Changes to a minibinder against Nocardia EspC

The target is the excreted virulence factor EspC from Nocardia.

Target sequence: MADQDFHVVPEALKLEAEEIRQTSGHWDAAKDKIQGTPMDLNALGSFGKDNAAKFNLATARLATKLREGSASIQSAADGLKTCANHFEGLDADYYRKFGYIDAQLGY

Starting binder: SLEFIEDVKADIREVIDILKQIQKNAKEKEKEGDDDDDEEKEEIKEYLKKAESKEQFLETVLEEVVDIEKALKS

Backbone model:
């Protein structure tokens, strides 16, 4: 029922938010690795120059997307954490209101 | 969004394909080289290893992106 569902949510959401944040770290690491050292245009003479140039251009585009994706993932993790905090607040408000009603009735 | 994830997958696959072509270029250059020029051969082998390492890493990243996509679709 609703009371049982209500108890589980905040801790589970915080754990999920941490896993999502760790995923953004993997995307940042991938960005750094593909930007770390471009492929040398002249290592194979003219034979491989075009493919090295294509690699360097394509990795620039991919790095931008990985950075944007990591930021979006971090934003989603922050949203889940905020949601978990709101559910904790609702639990506290419910308990406070319920106890007040009992005191007023004098039972 | 799912559309953004498709764009990321496409870009990763493009870079992987280019790295595979670079590996092919390096292997062909190594075969055409003079066996007595050990310094040139070692430089080509190092270049090939760099391309292989980058490809293997990107395959891992692609798997992670696919896993995220599956989670969003379920």
């Amino acid at each position: 029922m609703a009371d049982q569902d209500f108890h589980v949510v905040p801790e589970a959401l915080k754990l999920e938010a941490e896993e999502i944040r760790q995923t953004s770290g993997h995307w940042d690491a991938a960005k750094d690795k593909i930007q770390g050292t471009p492929m040398d245009l002249n290592a194979l003479g003219s034979f491989g120059k075009d493919n090295a140039a294509k690699f360097n251009l394509a990795t620039a585009r991919l790095a931008t997307k990985l950075r944007e994706g990591s930021a979006s993932i971090q934003s989603a993790a922050d949203g889940l954490k905020t949601c978990a905090n709101h559910f904790e607040g609702l639990d506290a408000d419910y308990y406070r209101k319920f106890g007040y009603i009992d005191a007023q009735l004098g039972y | 969004s799912l559309e953004f994830i498709e764009d990321v997958k496409a870009d990763i696959r493009e870079v992987i394909d280019i790295l595979k072509q670079i590996q092919k270029n390096a292997k062909e250059k190594e075969k055409e080289g003079d066996d007595d020029d050990d310094e040139e051969k070692e430089e080509i082998k190092e270049y090939l290893k760099k391309a292989e390492s980058k490809e293997q890493f990107l395959e891992t990243v692609l798997e992670e992106v696919v896993d995220i996509e599956k989670a969003l679709k379920s």

All structures and outcomes here are computed rather than measured, so they are plausible but untested.

1. What does Phe57Tyr + Ile68Asp + Ala71Phe do to the starting design? The modelled interaction gets stronger, and this variant becomes the baseline. Unlike alanine, binder Phe71 reaches target Glu19 and Ile20, while binder Leu72 gains contact with target Ile20 and Ile73. Binder Asp68 hydrogen-bonds to target Trp27 where isoleucine only packed, and binder Tyr57 keeps target Lys33 but loses Ala30. Better anchoring of the second helix's end may explain the gain, though no single change can be credited.

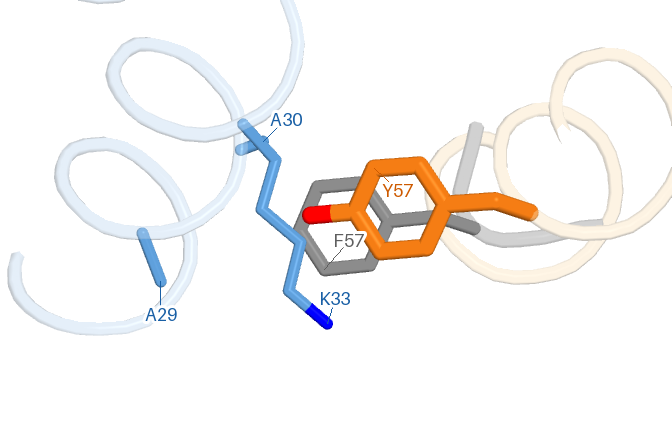
Phe57Tyr beside target Ala30 and Lys33, with the old side chain gray, the new one orange and target residues blue. In every panel, a dashed line is a polar contact in that particular model; the discussion ignores those that don't recur across predictions.

2. How does Phe4Val + Val15Asp fare? Its predicted effect is negative. The binder's Phe4 ring lay against target Lys65, Glu68 and Gly69, whereas valine only grazes Gly69. Binder Asp15 loses target Thr59 and puts a charge against nonpolar Phe55 and Ala58. Either change could be costly.

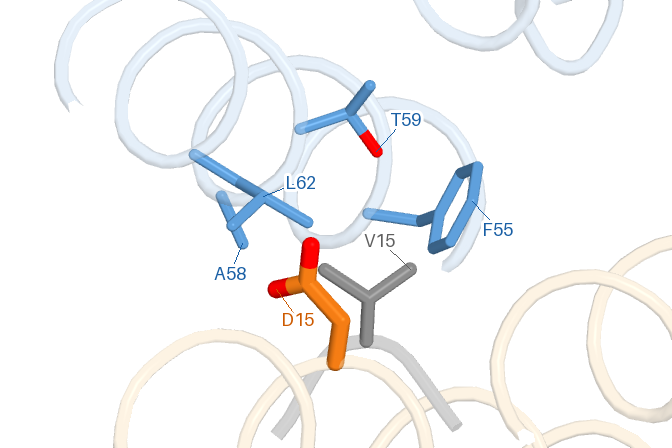
Val15Asp with target Phe55, Ala58, Thr59 and Leu62.

3. What follows from Val15Pro + Leu19Glu? The modelled interaction is about the same, so the baseline stays. Proline keeps valine's contacts with target Phe55, Ala58 and Thr59, and glutamate meets Phe55 as leucine did. Proline usually strains a helix, but no net penalty shows here.

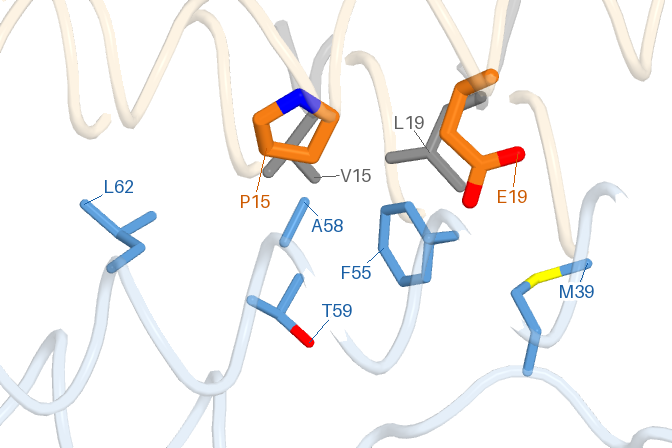
Val15Pro + Leu19Glu near target Met39, Phe55 and Ala58.

4. What is the effect of Asp7Glu + Asp68Glu + Phe71Ile? The modelled interaction gets weaker. Binder Glu7 now rests on target Lys65, and binder Glu68 still bonds to target Trp27 but leaves Thr23. Binder positions 71 and 72 lose their hold on target Glu19, Ile20 and Ile73, perhaps because isoleucine lacks the ring's reach.

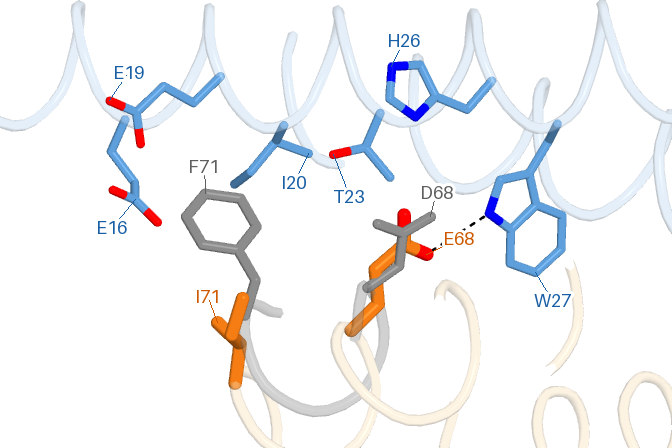
Asp68Glu + Phe71Ile with target Glu19, Ile20, Thr23 and Trp27.

5. How does Phe4Tyr + Leu19Arg compare with the baseline? The predicted effect is strongly negative. The binder can no longer be placed reliably, so contacts cannot explain the result. Possibly arginine is a poor substitute for leucine against target Phe55, or tyrosine's hydroxyl crowds the ring's site by target Gly69.

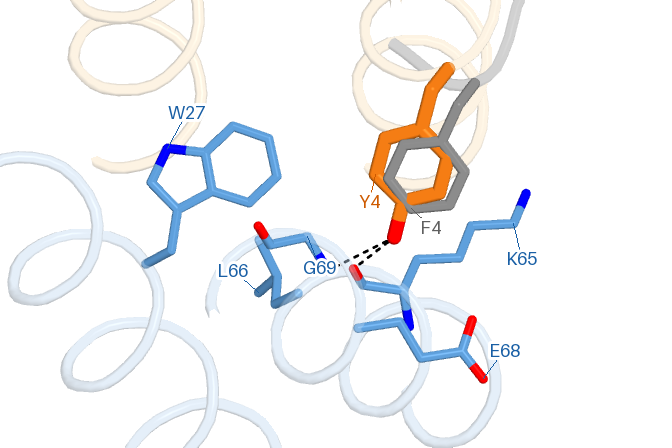
Phe4Tyr with target Trp27, Lys65, Glu68 and Gly69.

6. What happens with Ala26Val + Leu72Gly? The modelled interaction becomes much weaker. Binder Val26 gains contact with target Leu44, but glycine has no side chain to replace leucine against target Ile20 and Ile73. Uncovering that hydrophobic patch is the likely cost.

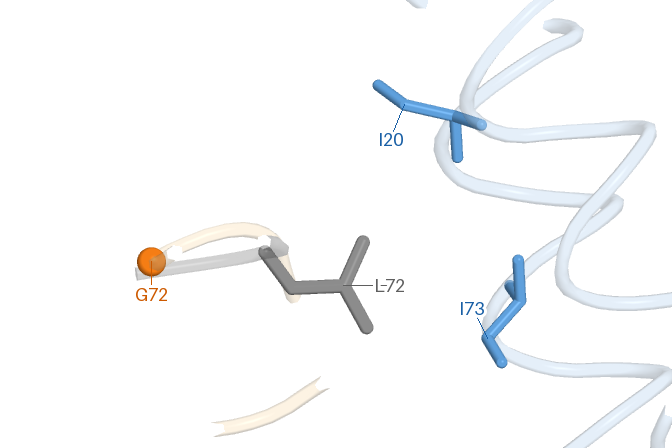
Leu72Gly opposite target Ile20 and Ile73.

7. Where does Ile12Leu + Glu64Gln lead? The predicted effect is positive, and both changes enter the baseline. As before, binder position 12 sits on target Leu62 and position 64 only brushes target His26, so these contacts do not explain the gain. Elsewhere, binder Phe4 shifts from target Lys65 and Glu68 to Trp27 and Ser72, and binder Val8 meets target Lys65, suggesting a better seated first helix.

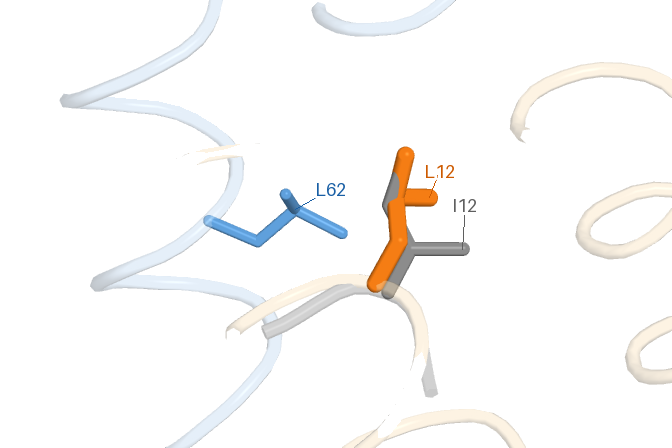
Ile12Leu beside target Leu62.

8. What comes of Leu12Gly + Phe71Asn? A large negative effect is predicted. Binder Gly12 hardly reaches target Leu62, and the smaller, polar Asn71 gives up the ring's contacts with target Glu19 and Ile20. Both binder helices lose packing, which probably outweighs a new hydrogen bond from binder Gln64 to target His26.

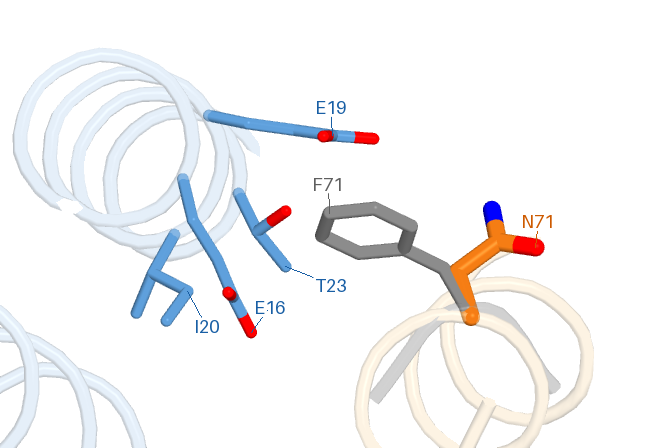
Phe71Asn near target Glu19 and Ile20.

9. Does Leu12Thr + Glu43Gln + Ile44Leu make a difference? The predicted effect is roughly neutral, and the baseline is kept. Threonine preserves the contact with target Leu62, presumably through its methyl group. Binder Leu44 lies against the target's own Leu44 as isoleucine did, while binder Gln43 largely withdraws from it.

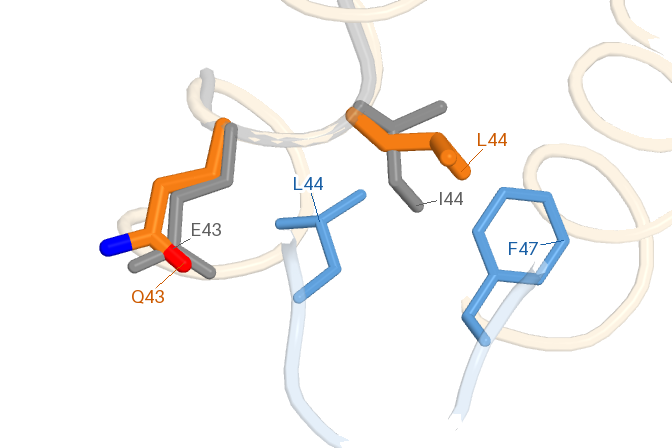
Glu43Gln + Ile44Leu with target Leu44 and Phe47.

10. How does the design respond to Asp11Arg + Gln21Tyr? The modelled interaction gets far weaker, with no dependable placement of the binder. Binder Asp11 had touched target Leu62 and formed a salt bridge with Lys65, while binder Gln21 only skimmed target Asn51. Repulsion between arginine and that lysine is a reasonable but unconfirmed explanation.

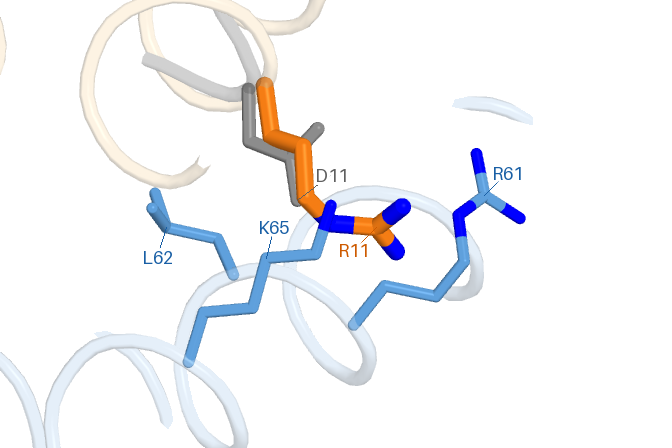
Asp11Arg, laid onto the earlier design's pose, with target Arg61, Leu62 and Lys65.

11. What does Lys29Arg + Leu72Pro bring? Its predicted effect is sharply negative. Arginine keeps lysine's contact with target Phe47, but proline loses target Ile20 and Ile73 and may distort the helix end. As in the glycine variant, removing binder Leu72 looks like the problem.

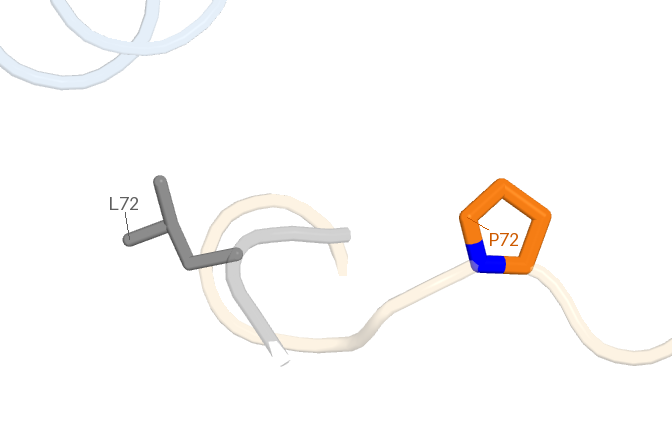
Leu72Pro, with the old binder laid onto the new pose.

12. And what of Ala26Leu + Leu72Met? The modelled interaction weakens. Binder Leu26 makes only glancing contact with target Leu44 and Phe47, and binder Met72 holds target Ile73 but not Ile20. Flexible methionine may fill this patch less well than branched leucine.

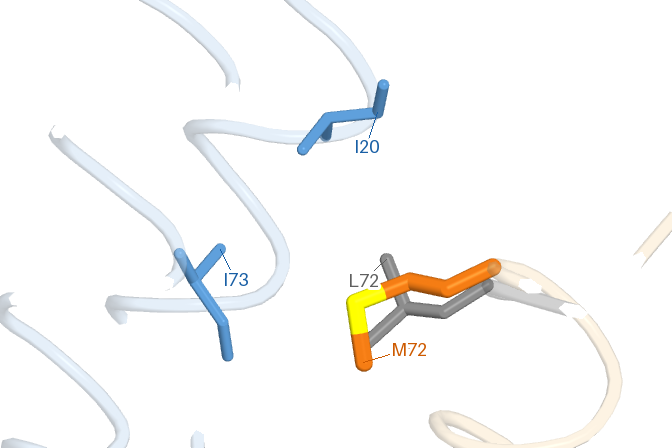
Leu72Met beside target Ile20 and Ile73.

13. How does Ala26Leu + Lys29Met + Tyr47Trp turn out? The predicted effect is negative, by a wide margin. Binder Leu26 and Met29 both lean on target Phe47. Binder Trp47 keeps target Met39 and Leu44 but trades Ala43 for Asp40 and Leu41. Added bulk against this target loop may disturb the fit elsewhere, since binder Val15 loses target Thr59 and binder Lys54 loses target Phe55.

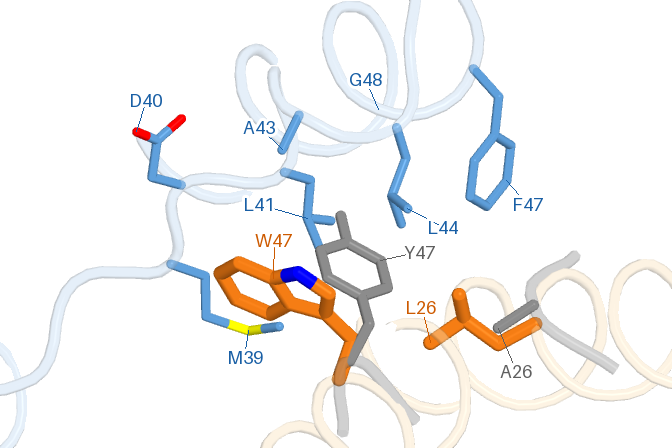
Ala26Leu + Tyr47Trp with target Met39, Asp40, Leu44 and Phe47.

14. What results from Ile5Leu + Val8Ile + Glu14Asn? The modelled interaction hardly changes, and the baseline stands. Binder Leu5 settles against target Trp27 and binder Ile8 adds target Leu66, but asparagine cannot keep glutamate's salt bridge to target Arg61. Gains and losses may cancel.

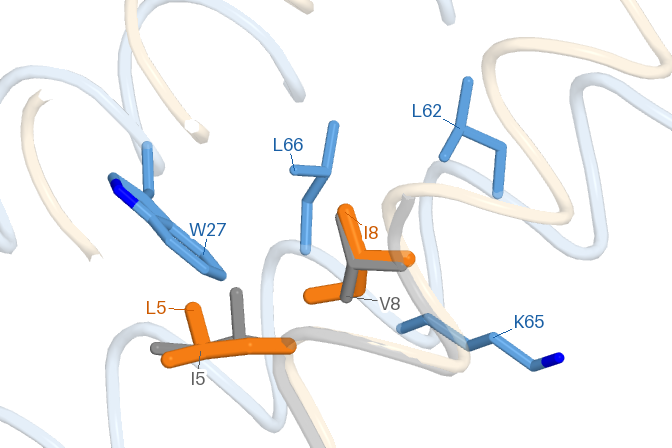
Ile5Leu + Val8Ile near target Trp27, Lys65 and Leu66.

15. How does Val8Leu + Gln21Asn + Asp68Lys perform? A much weaker modelled interaction results. Binder Leu8 exchanges target Lys65 for Leu66, and binder Asn21 makes no lasting contact. Probably more important, binder Lys68 loses aspartate's hydrogen bonds to target His26 and Trp27; its charged amine cannot accept a bond from their ring NH groups.

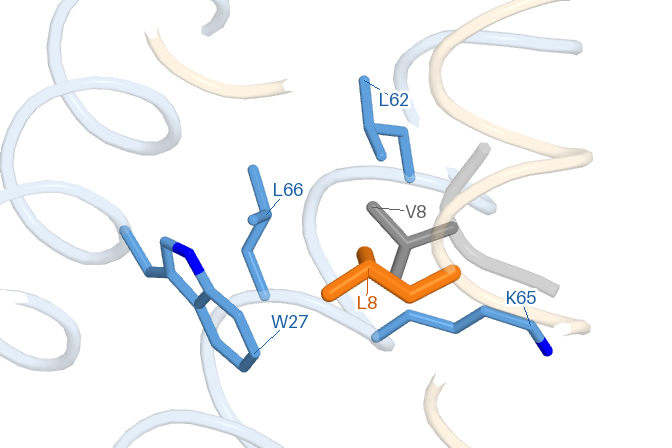
Val8Leu with target Trp27, Lys65 and Leu66.

16. What does Val15Ala do alone? The modelled interaction strengthens, giving a new baseline. Valine touched target Phe55, Ala58, Thr59 and Leu62, whereas alanine touches only Phe55. However, binder Leu19 now reaches target Met39, binder Leu58 meets target Phe55, and binder Gln64 hydrogen-bonds to target His26. The small, helix-favoring residue apparently lets other side chains fit better.

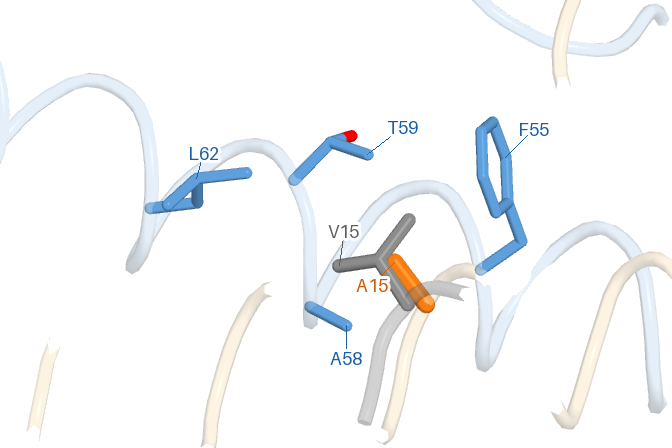
Val15Ala facing target Phe55, Ala58, Thr59 and Leu62.

17. What happens with Val8Thr + Tyr57Ile? The predicted effect is positive, and both changes are kept. Binder Thr8, similar in shape to valine, stays on target Trp27 and swaps Lys65 for Leu66. Binder Ile57 keeps target Lys33 and adds Thr37. Nearby, binder Lys54 gains a hydrogen bond to the backbone of target Pro38, and binder Val61 meets target Ile34. A closer fit seems likely, though neither change is tested alone.

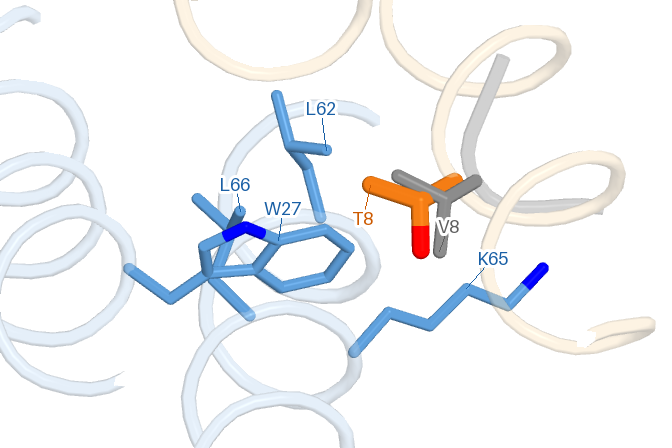
Val8Thr beside target Trp27, Lys65 and Leu66.

This last variant is the best overall, with a far stronger modelled interaction than the starting design. Relative to the start, it carries Val8Thr + Ile12Leu + Val15Ala + Phe57Ile + Glu64Gln + Ile68Asp + Ala71Phe.

Final binder: SLEFIEDTKADLREAIDILKQIQKNAKEKEKEGDDDDDEEKEEIKEYLKKAESKEQILETVLEQVVDDEKFLKS

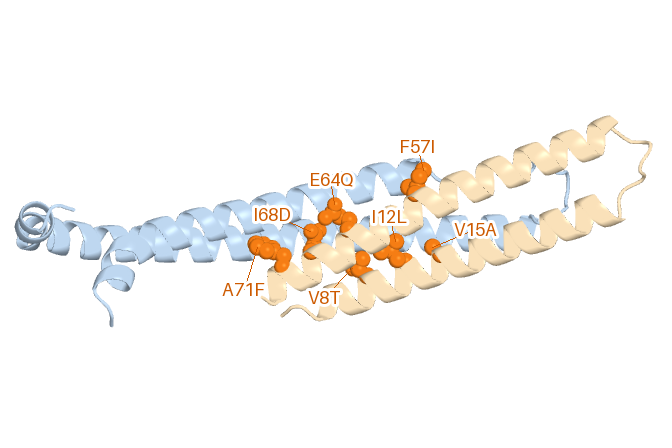
The final complex, with the target pale blue, the binder pale orange and side chains that differ from the start as orange spheres.

On the binder's second helix, the predictions favor an aromatic ring at 71 and leucine at 72, together covering target Ile20 and Ile73, and a short hydrogen-bond acceptor, aspartate, at 68 facing target His26 and Trp27. Binder Ile57 and Gln64 appear to suit target Thr37 and His26, respectively.

On the first helix, they favor phenylalanine at 4 and a compact residue at 8 by target Trp27, leucine or threonine at 12 against target Leu62, and alanine at 15 opposite target Phe55. Acidic residues at binder positions 11 and 14 pair with target Lys65 and Arg61, the latter bridge seeming more dispensable.

The predictions disfavor variants with positive charge at binder positions 11, 19 or 68, glycine at 12, replacements for Phe4, Phe71 or Leu72, or extra bulk at 26 and 47 against the target loop. Only Val15Ala is isolated, so the other preferences are inferred from combined changes.